The starting design was a nanobody of 121 residues with no settled way of sitting on its target, an SH3 domain-containing protein from Enterobacterales (possibly just one domain of it). All structures and outcomes here were computed by a structure prediction model, and real binding may differ.

Target sequence: MRNIVLALTLSVSTAPFAATLQSGVYEELQLAVSPSGEVTGYYSETMGVGVTRNCAFALAGNVSQNGEAEISSWSSDVLPGHLSATADGVTLKIANGQSHDGCMNVMVPQINEGIALSKTQSTQWISLAEVVDDRVYLSSTPDASTRRKAWIVKDDVVGVLKTGQGWTQIQFISEAGKSTTGWVNSKSIKPLTPPAG

Starting nanobody: QVQLVESGGGLVQAGGSLRLSCAASGRTDGIKYMGWFRQAPGKEREFVAVVKWSDGSTDYAHSVKGRFTISRDNAKNTVYLQMNSLKPEDTAVYYCAVKLVYPGERSHYYWGQGTQVTVSS

In silico complex, binder last:
Amino acid sequence: MRNIVLALTLSVSTAPFAATLQSGVYEELQLAVSPSGEVTGYYSETMGVGVTRNCAFALAGNVSQNGEAEISSWSSDVLPGHLSATADGVTLKIANGQSHDGCMNVMVPQINEGIALSKTQSTQWISLAEVVDDRVYLSSTPDASTRRKAWIVKDDVVGVLKTGQGWTQIQFISEAGKSTTGWVNSKSIKPLTPPAG
Amino acid sequence: QVQLVESGGGLVQAGGSLRLSCAASGRTDGIKYMGWFRQAPGKEREFVAVVKWSDGSTDYAHSVKGRFTISRDNAKNTVYLQMNSLKPEDTAVYYCAVKLVYPGERSHYYWGQGTQVTVSS
């Protein structure tokens, strides 16, 4: 009787991993992607010494089944756009995106065709928020008695790490890329949401 | 950490040509964009032209498109601006600018000292 030994070779197909949209800093773009696929972002490009032009807009959307996001972007008017992940960052495309306030005369004017933005820092943000008070001191714990000397100011955009009991833990990334994390009273910030239609 | 040296400015008759150059030195390994801005007397600084360092793609202000050409020499970290069919309204100080991107940092922008271009009628 012949013994037949069947050798099963498992062929593991190594398809390239599709890049996924992730929270982080992507040059001028701060991006938050929640665990449920909600996207919030803030783009801010300031040219040179003595700011006379600031191209800035917020964006929001949801990750779709293909891993990309259709977004709304706004400064004054709402413009539709698209975010997709790349191996080292994202591509941000906003049709007519140069019409956002201040965006006609900055160094990278061609957002209409899509701009590639490299990831410069990974973060754990679940959303972005805007500071509403003129000066907001950070606390080490969700308690006013642990106030530190560090502060953030009105219109700063911060990443939200977690919330609880009237306090929000935030991360601020400076223009130099320095990270500062702390707790703020949740009333001192507001979520980035599109203008009501 | 980055120095920009512009050259090639001067006085030229309307319809003439000039070629500007700008060399970057120092910490240059993060160059993403290099380009040109200009500022006429009594006006705000305005964008002129840019080249993306990785692939050489270019963009121009509408007012100069078809007359100006930006080009690069990656090995020398240098950009050039060929300015043809010059008009009196092109008279300005022309500034070289560079955008640098590094891991863990936000963008860095550097400016040159500027070079005067004067177009006489």
């Amino acid at each position: 009787m012949r013994n037949i030994v069947l050798a099963l070779t498992l062929s593991v197909s190594t398809a390239p991993f599709a890049a996924t949209l992730q929270s982080g800093v992507y040059e001028e773009l701060q991006l938050a992607v929640s665990p449920s696929g909600e996207v919030t972002g803030y783009y801010s490009e300031t040219m040179g010494v003595g700011v006379t032009r600031n191209c800035a807009f917020a964006l929001a959307g949801n990750v779709s089944q293909n891993g990309e996001a259709e977004i709304s972007s706004w400064s004054s008017d709402v413009l539709p756009g698209h975010l997709s992940a790349t191996a080292d960052g994202v591509t941000l495309k906003i049709a007519n995106g140069q019409s956002h306030d201040g965006c006609m005369n900055v160094m990278v004017p061609q957002i209409n065709e899509g701009i590639a933005l490299s990831k410069t820092q990974s973060t754990q943000w679940i959303s972005l928020a805007e500071v509403v008070d003129d000066r907001v001191y950070l606390s080490s714990t969700p308690d006013a008695s642990t106030r530190r000397k560090a502060w953030i100011v009105k219109d700063d955009v911060v990443g939200v790490l977690k919330t609880g009991q009237g306090w929000t833990q935030i991360q601020f990334i400076s223009e130099a890329g320095k990270s500062t994390t702390g707790w703020v009273n949740s009333k001192s910030i507001k979520p980035l949401t599109p203008p009501a239609g | 950490q980055v120095q920009l040296v512009e050259s090639g400015g001067g006085l030229v008759q309307a319809g003439g040509s000039l070629r500007l150059s700008c060399a970057a030195s120092g910490r240059t390994d993060g160059i993403k964009y290099m380009g040109w801005f200009r500022q006429a007397p009594g006006k705000e600084r305005e964008f002129v032209a840019v080249v993306k360092w990785s692939d050489g793609s270019t963009d121009y202000a509408h007012s100069v498109k078809g007359r100006f050409t930006i080009s690069r020499d990656n090995a020398k970290n240098t950009v050039y601006l060929q300015m043809n069919s010059l008009k009196p309204e092109d008279t300005a100080v022309y500034y070289c600018a560079v955008k640098l991107v590094y891991p863990g940092e936000r963008s860095h922008y550097y400016w040159g000292q500027g070079t005067q271009v004067t177009v006489s009628s």

Numbering runs sequentially along each chain and follows no antibody scheme. Each mutation was made in the nanobody and judged against the working design, meaning the best one so far.

R106G, in CDR3, came out ahead in the prediction. With no reliable starting pose, the arginine had no contacts to compare, and the glycine only grazed target T120. Shedding a long, charged side chain may have let the loop settle against the target. This mutant became the working design.

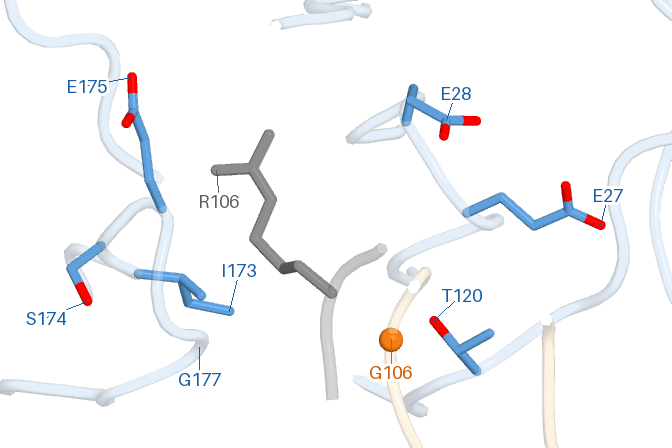
R106G near target E27, E28, T120 and E175, with the old side chain in gray, the new one in orange and target residues in blue. Only one of the repeated predictions is pictured each time, with dashes for its possible hydrogen bonds; a bond that most other predictions lack is treated as absent in the text.

K52Y, in CDR2, increased predicted affinity greatly. The lysine had found no lasting partner, whereas the tyrosine lay against target Q110 and hydrogen-bonded to it, as suits a ring with a polar tip. The pose also moved. In the framework, F37 traded target M47 for N105, F47 let go of N105, and E44 gained a salt bridge to target R53 and a hydrogen bond to N105. The benefit probably reflected this whole reseating, and the mutation was kept alongside R106G.

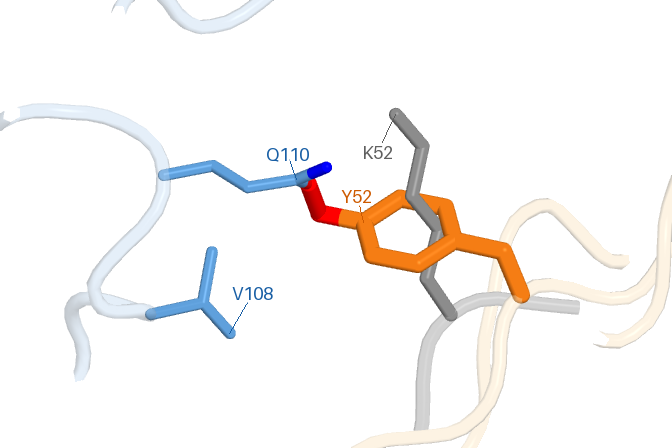
K52Y beside target V108 and Q110.

With Y52M, the modelled interface deteriorated. Methionine still leaned on target Q110 but could not reproduce the tyrosine's hydrogen bond, and backbone pairings from binder R45 to target N105 and from binder G104 to target K119 disappeared. Nonpolar bulk alone seemed an incomplete substitute.

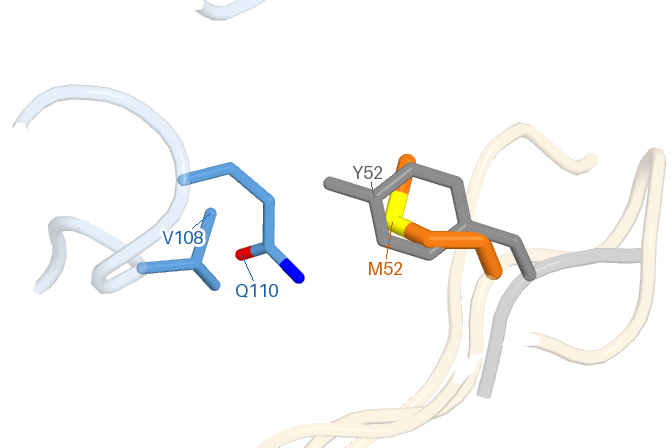
Y52M with target V108 and Q110.

Restoring the CDR3 arginine with G106R was predicted to weaken binding. Where glycine had brushed target T120, arginine reached target I173 and E175, and the loop gained backbone bonds to T120. However, binder R45 lost hydrogen bonds to target N105, and F37 left target M107. Accommodating the arginine apparently came at the framework's expense.

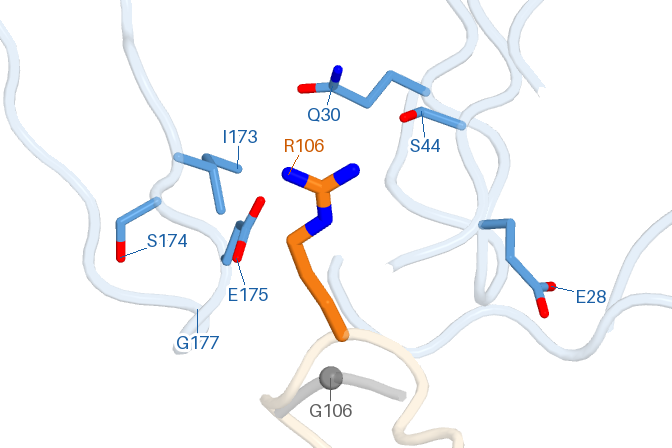
G106R, with the old binder laid onto the new pose, near target E28, I173, S174 and E175.

Y109F, in CDR3, came out far behind in the prediction. The tyrosine had rested on target E28 and E45 and hydrogen-bonded to E45, while phenylalanine made only glancing contact with target E45, G48 and V106. Framework bonds to target N105 went too. Since the two side chains differ only by a hydroxyl, that group was probably what made the ring acceptable beside a carboxylate.

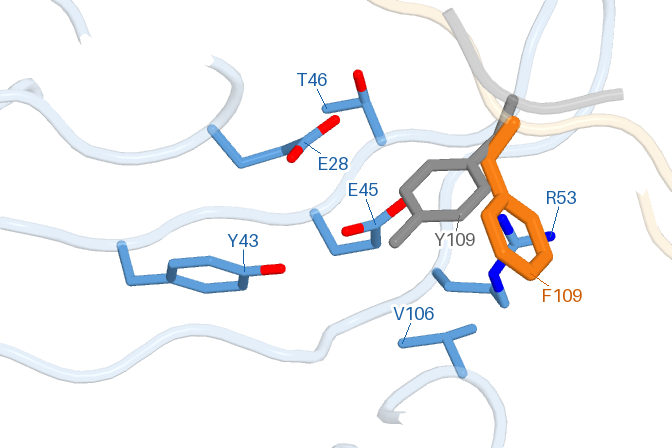
Y109F among target E28, Y43, E45 and V106.

Predicted affinity decreased sharply with Y102D, also in CDR3. The tyrosine had only skimmed target T120, and the aspartate held nothing, so direct contacts explained little. Backbone pairings with target N105 and K119 were lost, perhaps because the loop changed shape or because a negative charge was unwelcome near an acidic patch.

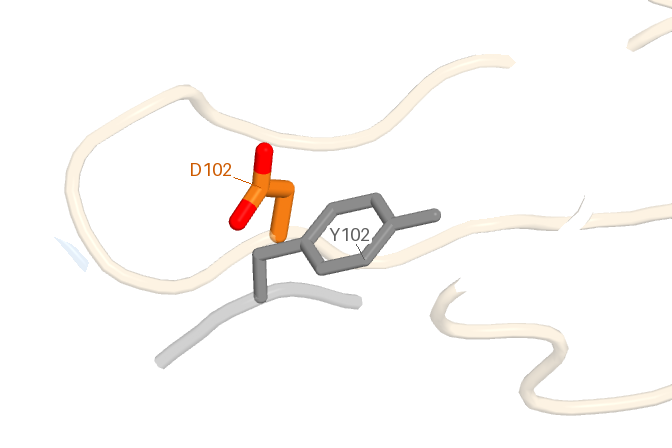
Y102D, with no target residue close enough to be drawn.

K32R, in CDR1, made the modelled interface deteriorate badly. Arginine kept the lysine's salt bridge to target E27 but not its hydrogen bond to the backbone of target A116, and framework contacts with target N105 and M107 fell away. Positive charge was not enough, and the compact lysine tip probably fitted between its partners better than a broad guanidinium group.

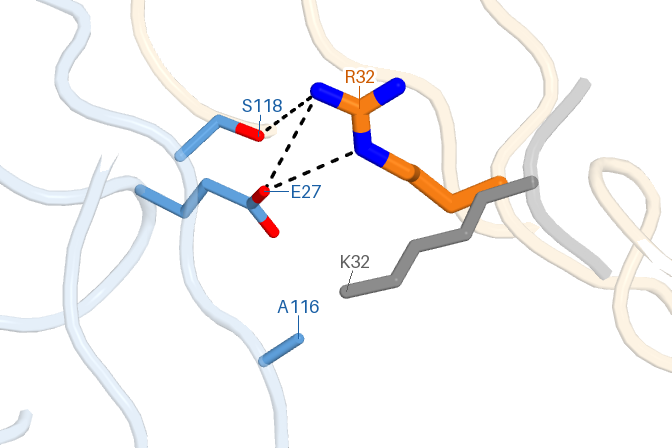
K32R beside target E27, A116 and S118.

G104I, in CDR3, was predicted to weaken binding substantially. The glycine had paired backbone to backbone with target K119, whereas the isoleucine made no persistent contact. Farther away, binder E44 lost its salt bridge to target R53. A side chain branched close to the backbone may have restricted the shapes this loop could adopt.

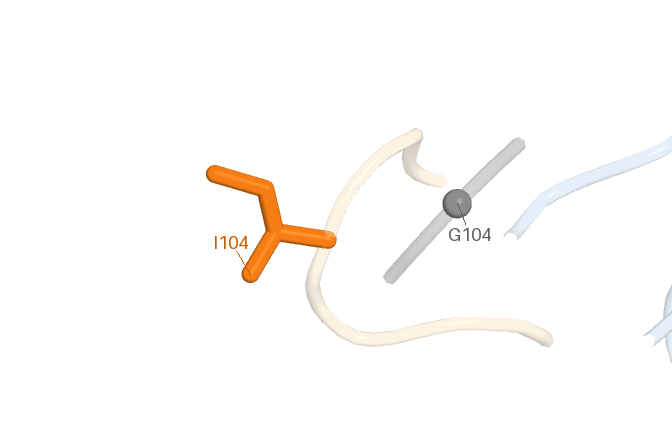
G104I, with the old binder laid onto the new pose and no target residue near enough to show.

V50Y, in CDR2, lowered predicted affinity by a wide margin. Locally it looked like a gain, since tyrosine kept the valine's contact with target V108 and added packing and a hydrogen bond to target Q110. But binder F37 came off target N105 and M107, and binder R45 lost its backbone pairing with N105. The larger residue probably propped the two surfaces apart.

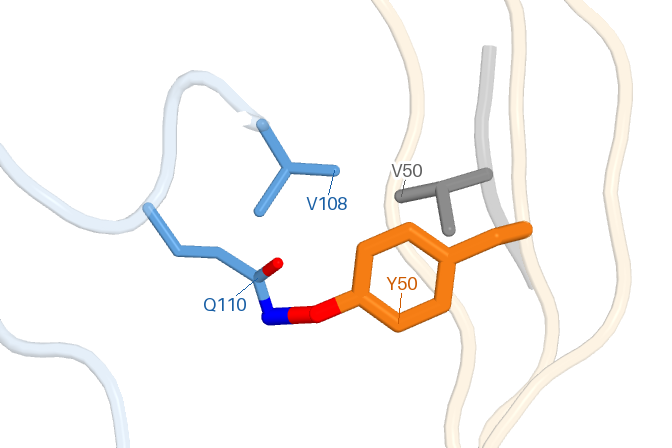
V50Y next to target V108 and Q110.

D59L, also in CDR2, came out behind in the prediction. The aspartate had sat against target P109, and the leucine moved over to Q110, while framework contacts with target M107 and N105 loosened. Added hydrophobicity brought no benefit here, though the contacts did not reveal whether size or lost charge was responsible.

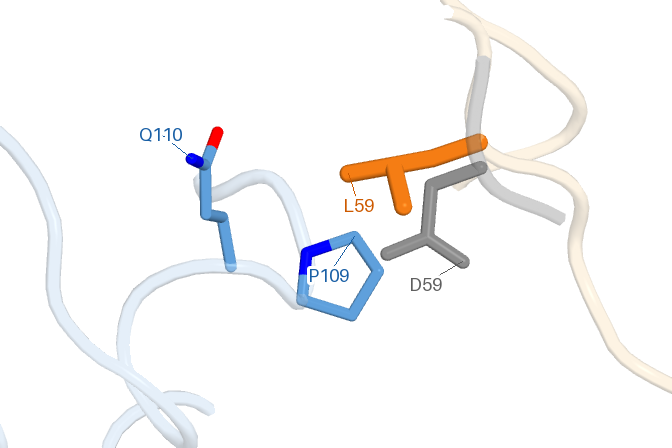
D59L beside target P109 and Q110.

The modelled interface deteriorated markedly with P103T, in CDR3. Proline had been only lightly in touch with target K119, and threonine had no regular partner. The pose shifted, giving binder K99 a salt bridge to target E45 and bringing binder Y102 onto target E27 and T120, but breaking framework links to target R53, N105 and M107. The proline's likely contribution was to hold the loop in shape.

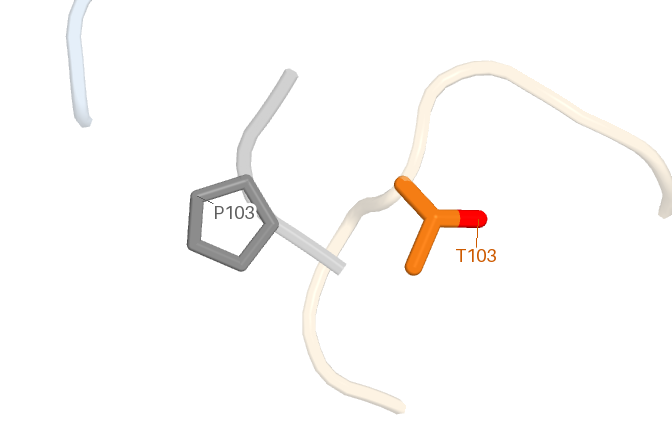
P103T, with the old binder laid onto the new pose and no target residue within drawing range.

S107H, in CDR3, decreased predicted affinity. Serine had nestled against target E27 and hydrogen-bonded to E28. Histidine touched both glutamates without making that bond, and although binder Y109 picked up a bond to E28, the backbone pairing with target K119 was lost. The ring was perhaps too large for the spot.

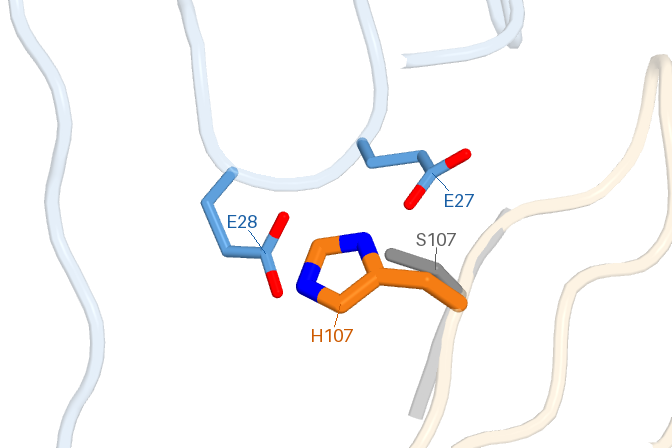
S107H with target E27 and E28.

S107T fell far behind in the prediction. Threonine retained a hydroxyl, yet it scarcely reached target E27 and E28 and lost the serine's hydrogen bond, along with backbone pairings to target N105 and K119. Its branching may have turned the hydroxyl away. Both replacements thus suggested a need for a small, precisely placed donor.

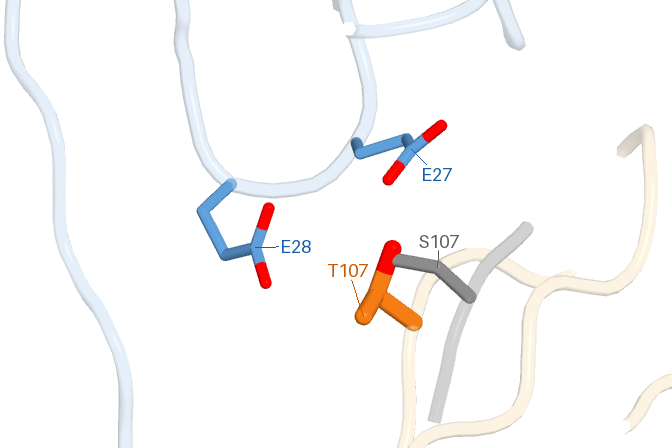
S107T with target E27 and E28.

Y109T was predicted to strengthen binding. Threonine gave up the tyrosine's packing on target E28 and E45 but preserved the hydrogen bond to E45, and framework E44 gained contact with target M104. Taken with the phenylalanine mutant, this pointed to the hydroxyl as the useful part and the ring as dispensable. Y109T joined R106G and K52Y in the working design.

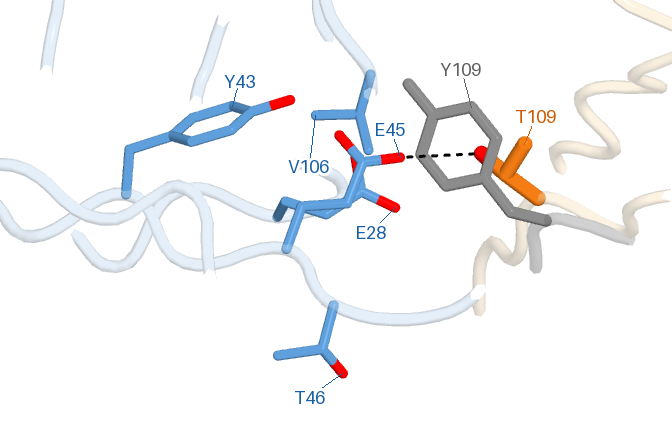
Y109T among target E28, Y43, E45 and V106.

With Y52N, predicted affinity decreased steeply. Asparagine can form hydrogen bonds, but it kept neither the tyrosine's bond nor its packing with target Q110. The pose moved, and contacts with target M104, N105 and K119 were lost. Of the residues tried here, only tyrosine seemed to combine enough reach, flat surface and polarity.

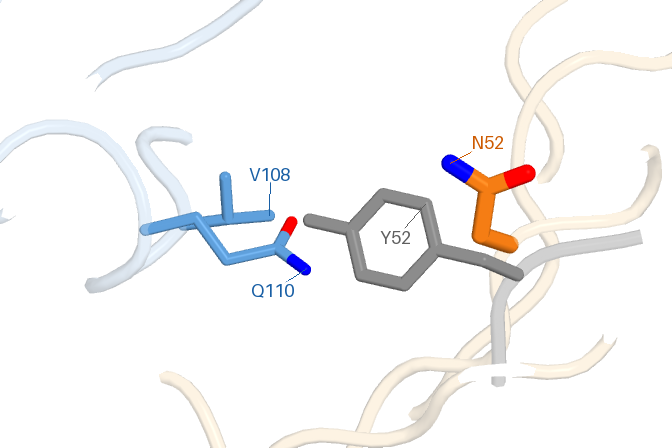
Y52N near target V108 and Q110.

G104R came out about level in the prediction. The glycine's backbone pairing with target K119 gave way to a faint contact with target T120, and hydrogen bonds from binder Y52 to target Q110 and from binder E105 to T120 also vanished. The contacts did not explain why this cost so little. Glycine was evidently not essential, and unbranched arginine may have been easier to accommodate than isoleucine, although the two were tested in different working designs. The mutation was not kept.

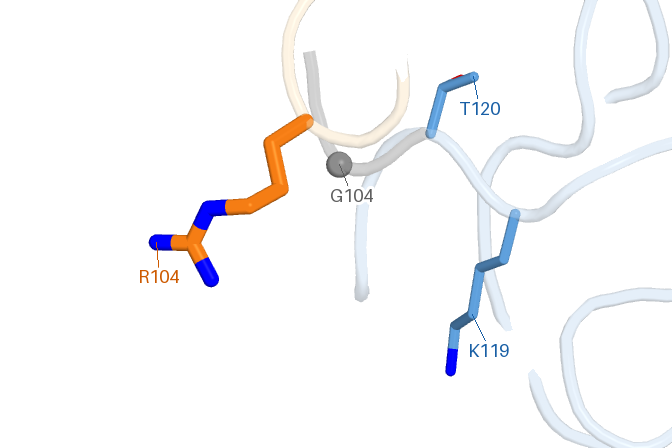
G104R beside target K119 and T120.

V101R, in CDR3, was predicted to weaken binding severely. Arginine kept the valine's packing on target E27 and added a salt bridge to it. Despite this and other new contacts, binder K32 lost its bond to the backbone of target A116, and binder Y52 lost its bond to target Q110. With binder K32 and K99 already serving E27, another long cation may have crowded the site.

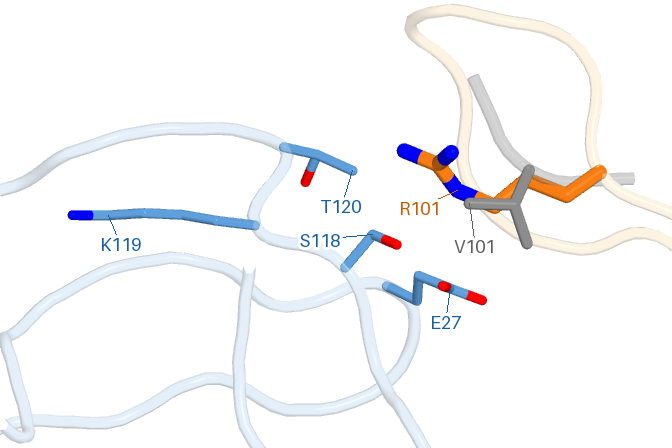
V101R near target E27, S118, K119 and T120.

The best design overall carried K52Y, R106G and Y109T. It came out far ahead of the start in the prediction and had a confidently modelled interface.

Final nanobody: QVQLVESGGGLVQAGGSLRLSCAASGRTDGIKYMGWFRQAPGKEREFVAVVYWSDGSTDYAHSVKGRFTISRDNAKNTVYLQMNSLKPEDTAVYYCAVKLVYPGEGSHTYWGQGTQVTVSS

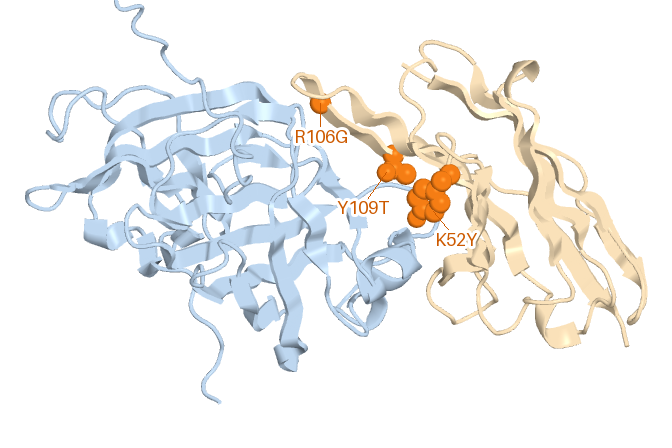
The final complex, with the target in pale blue, the binder in pale orange and side chains that differ from the start as orange spheres.

For this target, the predictions favored a binder that lays its framework across the partly helical stretch from target M104 to Q110. Binder F37, F47 and W111 supplied aromatic packing, E44 paired with target R53, and R45 bonded to target N105 and the backbone of the M47 to V49 loop. These framework residues were never mutated, but their contacts often slipped in mutants that fell behind. Beside them, the preferred residues were a compact valine at binder position 50 against target V108, tyrosine at 52 against Q110, and aspartate over leucine at 59 against P109.

At the acidic patch of target E27, E28 and E45, the predictions favored well-placed donors: the existing lysines at binder positions 32 and 99, serine at 107, and a hydroxyl at 109, best carried by threonine. They also favored keeping valine at 101, tyrosine at 102, proline at 103 and glycine at 106 in CDR3, which paired with the target backbone at K119 and T120. They argued against arginine at binder positions 32, 101 or 106, branching next to the backbone at 104 or 107, and extra bulk that gains a local contact while loosening the framework's hold.